A nanobody against a FliG C-terminal domain-containing protein

The target is a flagellar motor switch protein FliG C-terminal domain-containing protein from Parcubacteria group bacterium Gr01-1014_8, possibly one domain of it: MDPQQLMAQGREMLVKELNLAHLTEEEQDQILDGLGEVLLRRVLLKMLELMPESERENFGKLFAAQDAEGMQAVVVKYIPNANDVIKAELRAGIDEHKRLVGEAVARDAASAPTP

The starting binder is a nanobody of 126 residues: QVQLQESGGGLVQAGGSLRLSCAASGNTDSIDSIGWYRQAPGKERELVASIRLDGSTYYADSVKGRFTISRDNAKNTVYLQMNSLKPEDTAVYYCAAIQIPPSRSGKRPSEIDFYWGQGTQVTVSS

This is the structural model for those sequences.
């Protein structure tokens, strides 16, 4: 699965998992744009951790060049179960995001006492 | 620039425990992941566990349920608690960090940065 397919699956999973259908599109977009980047970075970290360390520099250059096909080729070559890993990482990232959102809300309430 | 310093390795009998520490210094606020790799004699280096900026963790199947990674943000230190150690856990353990620049703006991103510690020996005797 290429990174663009991952982003689309992540958005659909997020809308369902977070029960965002009752929010305005603007509110949904703000939440999902930020989280989409977090999920993409999470998947990138996993791929970097699983590939041979000697391939990391080249992968980083492909990322900087926004060469999605090149990045996918490295992933396919060195991570044979990559689709399963990506799906699991996305699911784990959504679960962790829900926990962190709860912590951030609590922290903001404590840090910004009323008026 | 990030510097990583490992400590806490040593010799322990099978079934025992050790806690490794990785003290990070420098530009630690932008680290996306700190993790532990290990390299046993004659083997390739492998990822053991990692903890990300958002607090999420990863464990290799060989250590799940026995190892716990955690982070103390006040001390900029990541810990690997290793319980129920086995002789096959014998290796040099390395702390490693990854920094991924943001790509959200569509601007040409900087390269991904990788950092390694010097390693600490863990020896588990039978």

The site is largely helical. Target residues L44, L45, L48 and F63 form a hydrophobic patch, bordered by basic R41, R42, K46 and R56 and acidic E49, E53 and E89. The binder covers the patch with I98, I100, I112 and F114 of CDR3. Its D32 in CDR1 pairs with target R41, while in CDR2 its R52 pairs with target E49 and E89 and its D54 with target R42. Numbering runs sequentially along each chain and follows no antibody scheme.

All structures here, and every gain, loss or tie, are computed rather than measured. Each candidate is compared with the baseline, the best design so far, and its mutation is carried forward only if it improves on that design.

Mutation K107P registers as about level in predicted affinity. The binder's K107, in CDR3, only grazes target Q66, and proline makes no steady contact. Elsewhere, binder Y37 gains a hydrogen bond to the backbone of target E49 and binder I98 packs against that residue, to no evident benefit. The starting design remains the baseline.

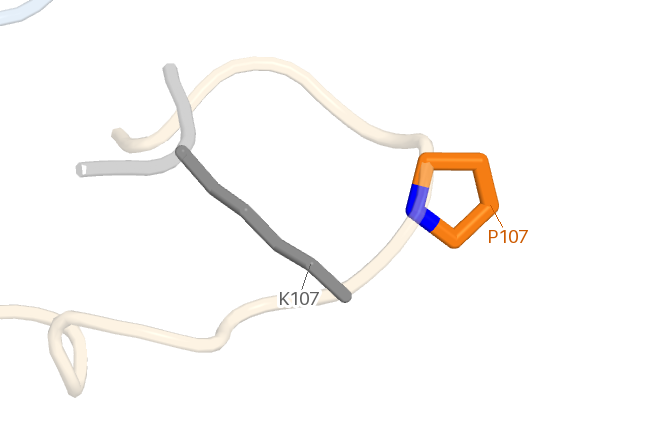
K107P, with the old binder laid onto the new pose and no target residue near enough to draw; close-ups show old side chains in gray, new ones in orange and target residues in blue. Dashes in these pictures mark polar contacts in a single prediction; some don't hold up in repeat predictions, and the text doesn't count them.

The S50G change is predicted to hurt binding badly. The binder's S50, in CDR2, hydrogen-bonds to target E49, and with glycine the complex has no reliable modelled arrangement. Glycine both removes the hydroxyl and frees the backbone, so the cause could be the missing bond or a less well-supported CDR2. Serine stays.

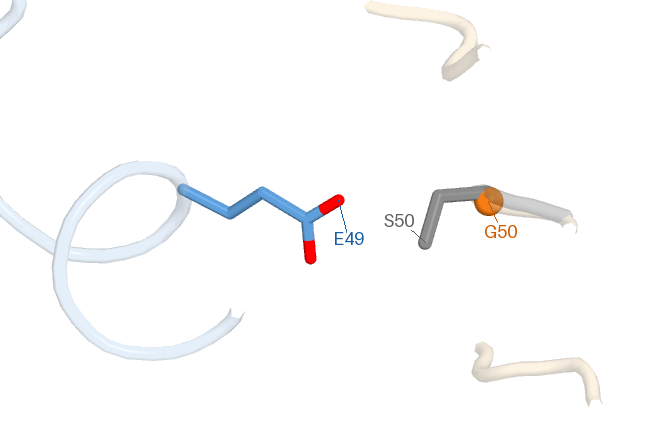
S50G beside target E49, with the variant laid onto the earlier design's pose.

With Y58F in place, the binder is predicted to outperform the baseline. Tyrosine at this CDR2 position brushes target K46 and L50, and phenylalanine brushes these and E49 as well. The mutation keeps the ring and removes a hydroxyl that has no hydrogen-bond partner on the target. Such light contacts do not really explain the gain. Y58F enters the baseline.

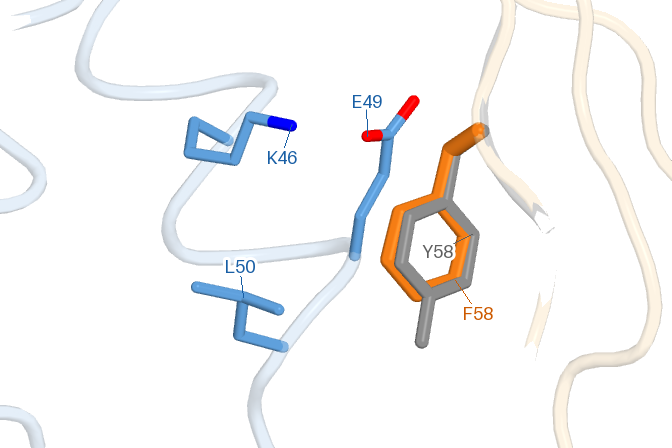
Y58F near target K46, E49 and L50, with the old binder laid onto the new pose.

For the P102L variant, predicted affinity improves. Proline at this CDR3 position lies lightly against target E37 and R41, and leucine only skims R41, so the larger changes are elsewhere. Binder P109 moves from target A64 to E37, binder R108 packs against target M7, and binder I98 reaches target R56. Removing proline's backbone constraint may let the loop settle differently.

The binder also loses the packing of its S33 on target L45 and the hydrogen bond from its S50 to target E49. That bond is therefore unlikely to be the whole reason serine is preferred to glycine. P102L is carried forward.

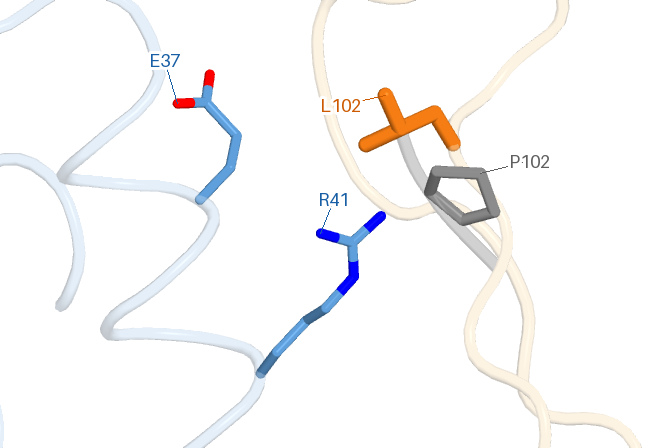
P102L with target E37 and R41.

Once S110Y is in the sequence, affinity is expected to be higher. The binder's small S110, in CDR3, scarcely reaches target F63 and A64. Tyrosine packs against target F63 and Q66 and hydrogen-bonds to target Q4, plausibly covering surface that serine leaves open.

The rest of the interface adjusts too. Binder L102 now packs on target L40, D32 packs on target R41, and R52 hydrogen-bonds to the backbone of target R42. The contacts that binder I98, R108 and P109 acquired with P102L disappear. The baseline becomes Y58F+P102L+S110Y.

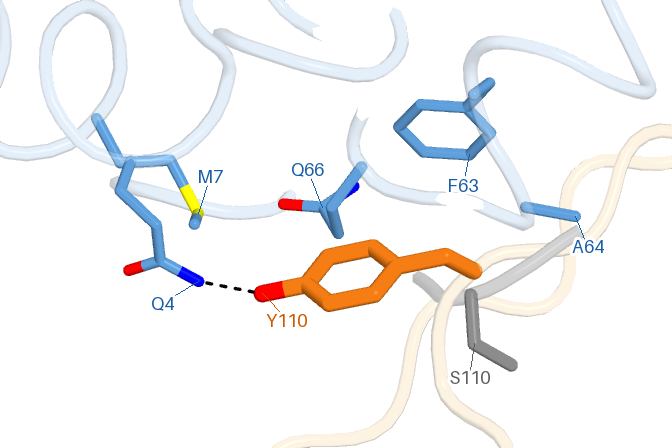
S110Y among target Q4, M7, F63, A64 and Q66.

Y110N pushes predicted binding downward. Asparagine gives up the ring's packing and the bond to target Q4, retaining only a faint touch on target F63 and A64, much like serine. The accompanying gains of binder D32, R52 and L102 vanish, and binder R108 and P109 return to target M7 and E37. A small polar side chain seems unable to hold the loop as tyrosine does, and Y110 is retained.

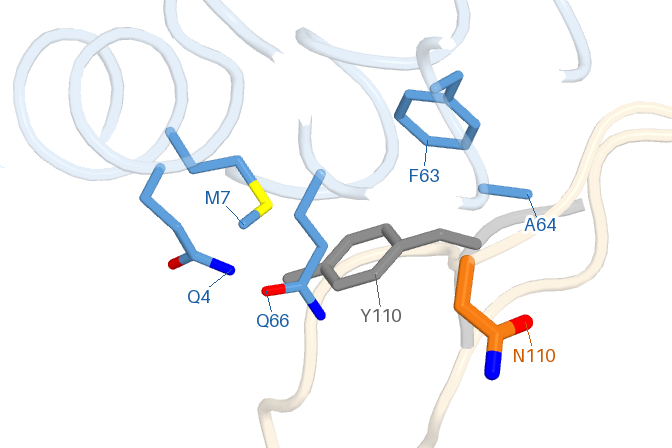
Y110N among target Q4, M7, F63, A64 and Q66.

Mutation L102V registers as a fall in predicted affinity. In the current baseline, binder L102 packs against target E37, L40, R41 and F63. Valine, shorter and branched next to the backbone, just grazes R41. Binder S50 recovers its bond to target E49, while binder R52 loses its bond to the backbone of target R42. Hydrophobic character apparently needs leucine's reach to be useful here, and leucine stays.

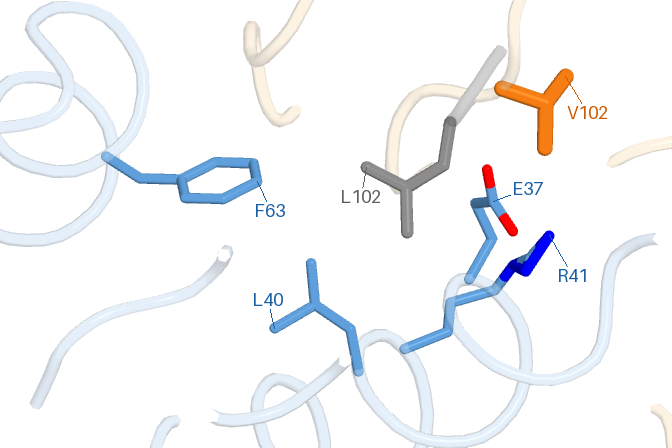
L102V with target E37, L40, R41 and F63.

The D32T change is predicted to weaken binding greatly. Threonine at this CDR1 position still packs against target R41 and L45, but it cannot make aspartate's salt bridge with R41. The hydrogen bonds from binder R52 to target R42 and from binder Y110 to target Q4 also go. Since the local packing survives, the negative charge is probably what matters. The baseline keeps D32.

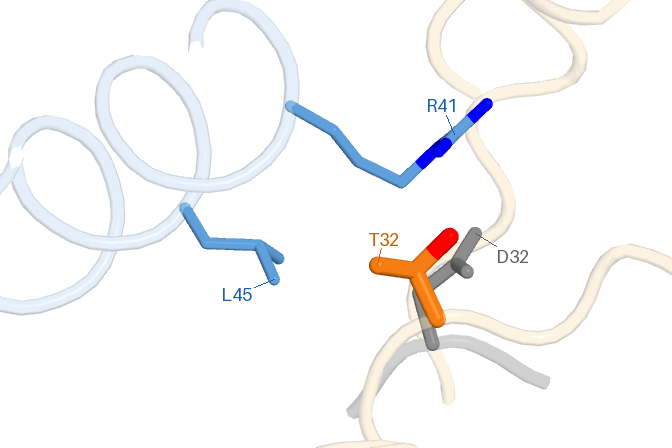
D32T against target R41 and L45.

With Y110F in place, the binder roughly matches the baseline in predicted affinity. Phenylalanine preserves the packing on target F63 and Q66 and loses the hydrogen bond to target Q4. Taken with the poorer results for serine and asparagine, this suggests that the aromatic ring supplies the benefit and the hydroxyl adds little. The tie leaves tyrosine in place.

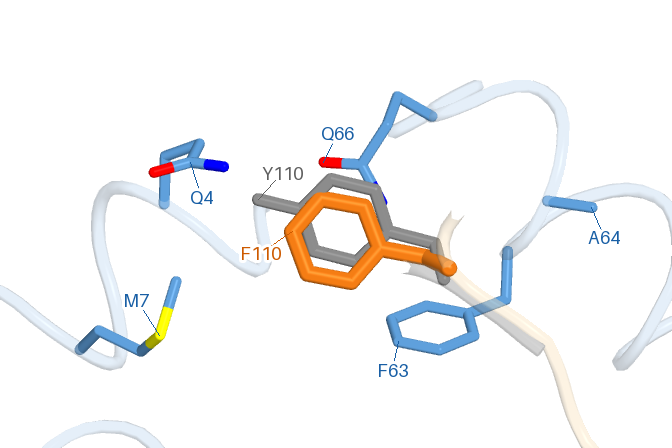
Y110F among target Q4, M7, F63, A64 and Q66.

For the D32R variant, predicted affinity declines steeply. No dependable pose emerges, so the new contacts cannot be described. The mutation replaces the binder's acidic partner for target R41 with a long side chain of the same charge as R41. Repulsion and crowding are both plausible, and the result agrees with D32T in pointing to a need for the salt bridge. The baseline is unchanged.

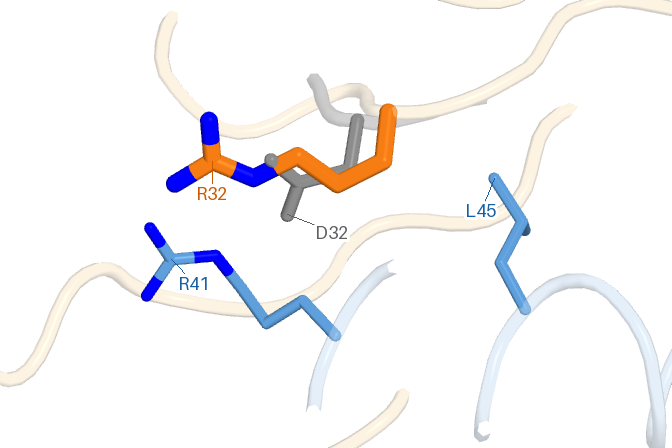
D32R with target R41 and L45.

Once E111R is in the sequence, affinity is expected to be about the same. Both glutamate and arginine at this CDR3 position make only glancing contact with target F63. Neither has a charged partner on the target, which probably explains why the reversal has so little effect. The mutation is not adopted.

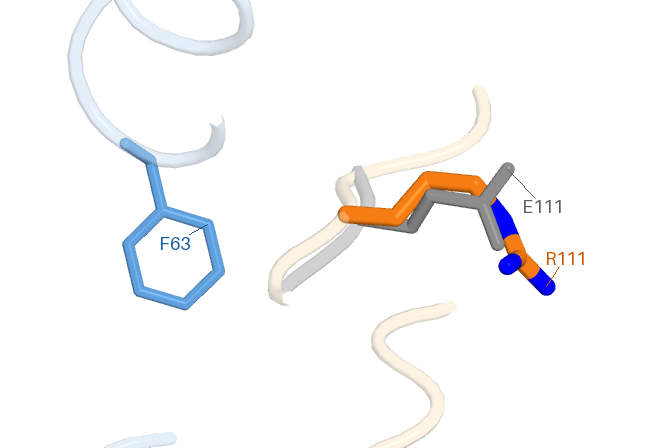
E111R near target F63.

E111K moves predicted binding little either way. Lysine likewise just brushes target F63, and added packing of binder I98 on target R56 brings no clear advantage. With acidic and basic side chains faring alike, binder position 111 appears indifferent to the sign of its charge. Glutamate remains.

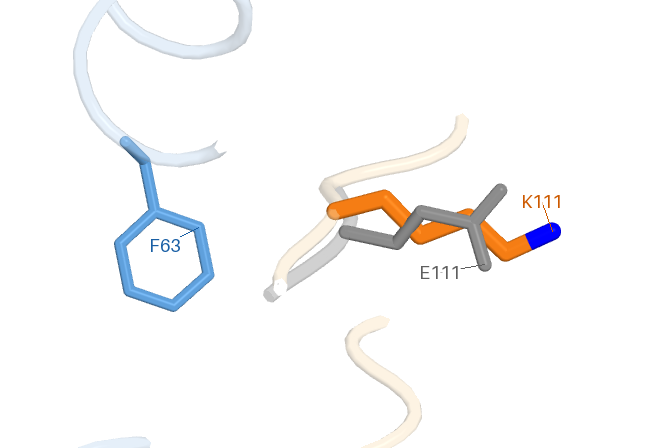
E111K near target F63.

Mutation I112M registers as essentially flat in predicted affinity. The binder's I112, in CDR3, sits on target L48, G60 and F63. The longer methionine keeps these contacts and extends to target L44 and F59. The patch accepts either hydrophobic shape, and the wider reach may be offset by the cost of ordering a more flexible side chain. The baseline keeps isoleucine.

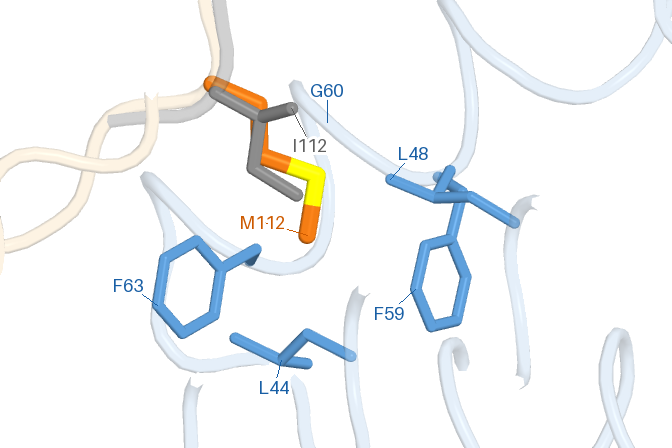
I112M against target L44, L48, F59, G60 and F63.

The L102Y change is predicted to hurt binding severely. Tyrosine still packs on target E37 and R41 but loses hydrophobic L40 and F63. Binder D32 no longer packs on target R41, and binder R52 and Y110 lose their bonds to target R42 and Q4. Hydrogen bonds gained between binder S50 and target E49, and between the backbones of binder Y110 and target A64, do not compensate. Where valine seems too short, tyrosine seems too bulky or polar, so L102 is kept.

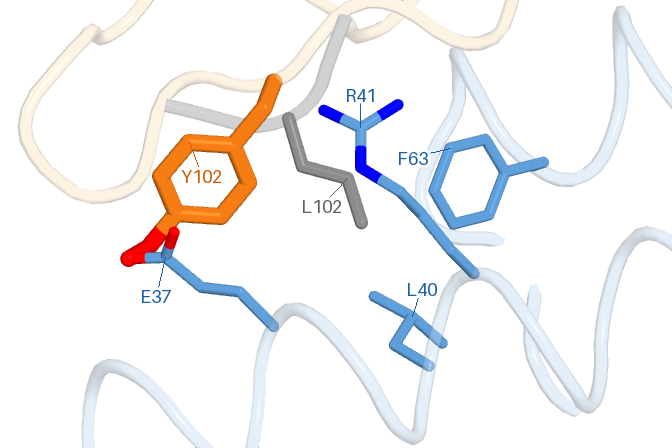
L102Y with target E37, L40, R41 and F63.

With R52E in place, the binder is predicted to underperform the baseline. The binder's R52 occupies mixed surroundings, forming salt bridges with target E49 and E89 and a hydrogen bond to the backbone of R42, while lying near the positive side chains of R42 and K46. Glutamate keeps the packing on target L45 but forfeits those bonds and brings a negative charge close to E49. The target's acidic residues appear to set the preference, and arginine stays.

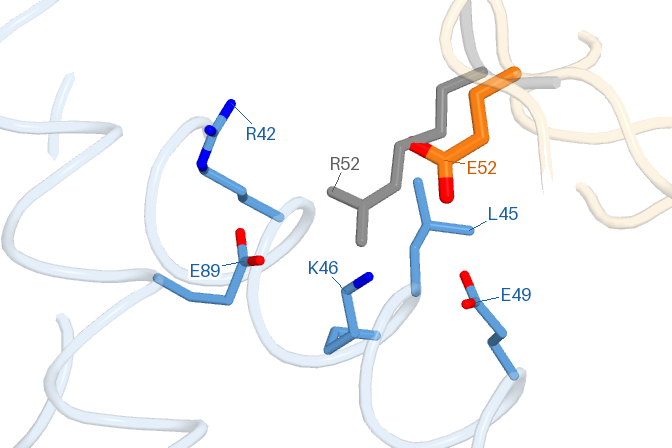
R52E among target R42, L45, K46, E49 and E89.

For the R104T variant, predicted affinity holds about steady. The binder's R104, in CDR3, forms a salt bridge with D33 in a target loop, whereas threonine has no lasting contact. An ion pair at the rim of an interface may be worth little because water competes for both partners. The contrast with D32T suggests how unequal salt bridges can be. The baseline stands.

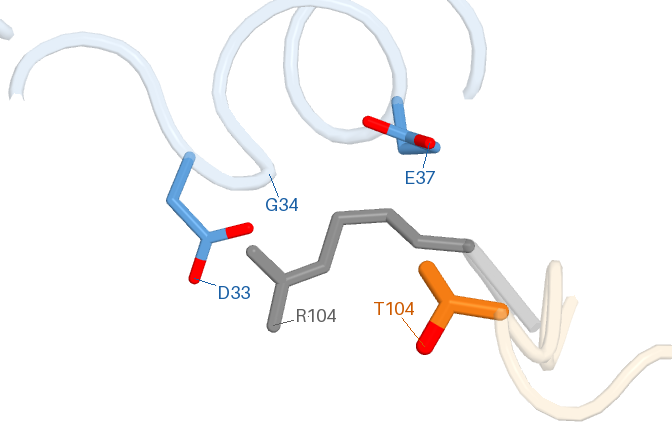
R104T near target D33, G34 and E37.

Once F114P is in the sequence, affinity is expected to be far lower. The binder's F114, late in CDR3, packs against target L48, R56 and E57, and the proline variant yields no trustworthy pose. Proline removes a broad aromatic surface, restricts the backbone and eliminates its amide hydrogen. Lost packing, a distorted loop or both could be responsible. Phenylalanine is retained.

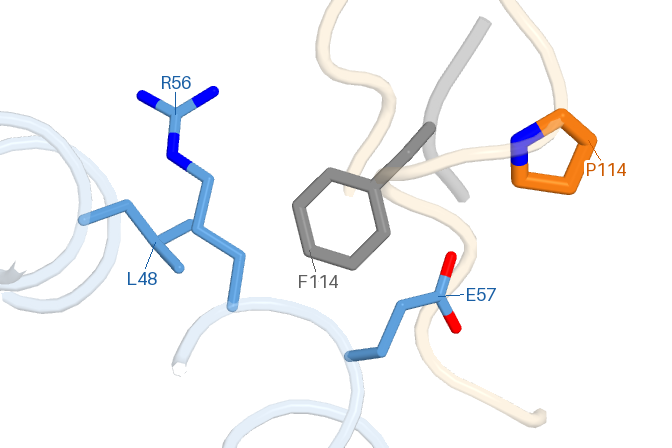
F114P with target L48, R56 and E57, the variant laid onto the earlier design's pose.

F58D pushes predicted binding downward. The binder's F58 by now packs against target E49. Aspartate gains a salt bridge with target K46, but it loses that packing and sets its charge near E49. Binder R52 also loses its links to target E89 and the R42 backbone, and binder Y37 its packing on target E53, although binder S50 regains its bond to target E49. The new ion pair apparently cannot cover these costs, and F58 stays.

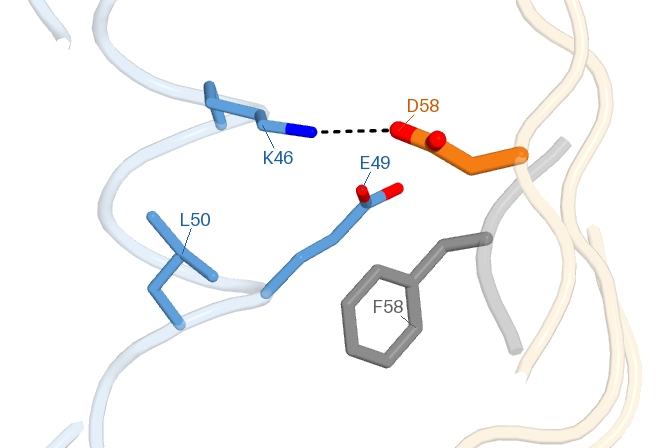
F58D near target K46, E49 and L50.

The best design overall is Y58F+P102L+S110Y, which has a confidently modelled interface and is predicted to bind far better than the starting nanobody. Its sequence is: QVQLQESGGGLVQAGGSLRLSCAASGNTDSIDSIGWYRQAPGKERELVASIRLDGSTFYADSVKGRFTISRDNAKNTVYLQMNSLKPEDTAVYYCAAIQIPLSRSGKRPYEIDFYWGQGTQVTVSS

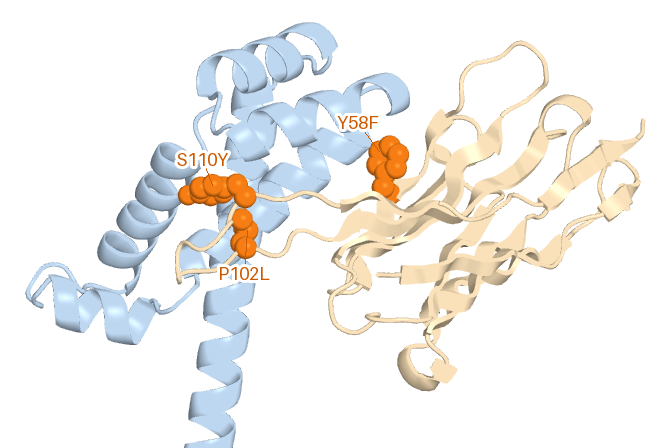
The final complex, with the target in pale blue, the binder in pale orange and the side chains that differ from the start as orange spheres.

For this target, the predictions favor a hydrophobic CDR3 over the patch, flanked by well-matched charges. On the binder, position 102 does best with leucine, which reaches target L40 and F63. Position 110 needs an aromatic ring against target F63 and Q66, either tyrosine or phenylalanine. Position 112 accepts isoleucine or methionine, and 114 is best left as phenylalanine over target L48. Binder I98 and I100 also cover the patch, though their importance is untested.

Outside CDR3, the predictions favor aspartate at binder position 32 facing target R41, arginine at 52 facing target E49 and E89, phenylalanine at 58 and serine at 50. Binder positions 104, 107 and 111 tolerate the substitutions tried and appear to contribute little. The changes to avoid in the binder are loss of the acid at 32, an acid near target E49 at 52 or 58, valine or tyrosine at 102, a small polar residue at 110, glycine at 50 and proline at 114.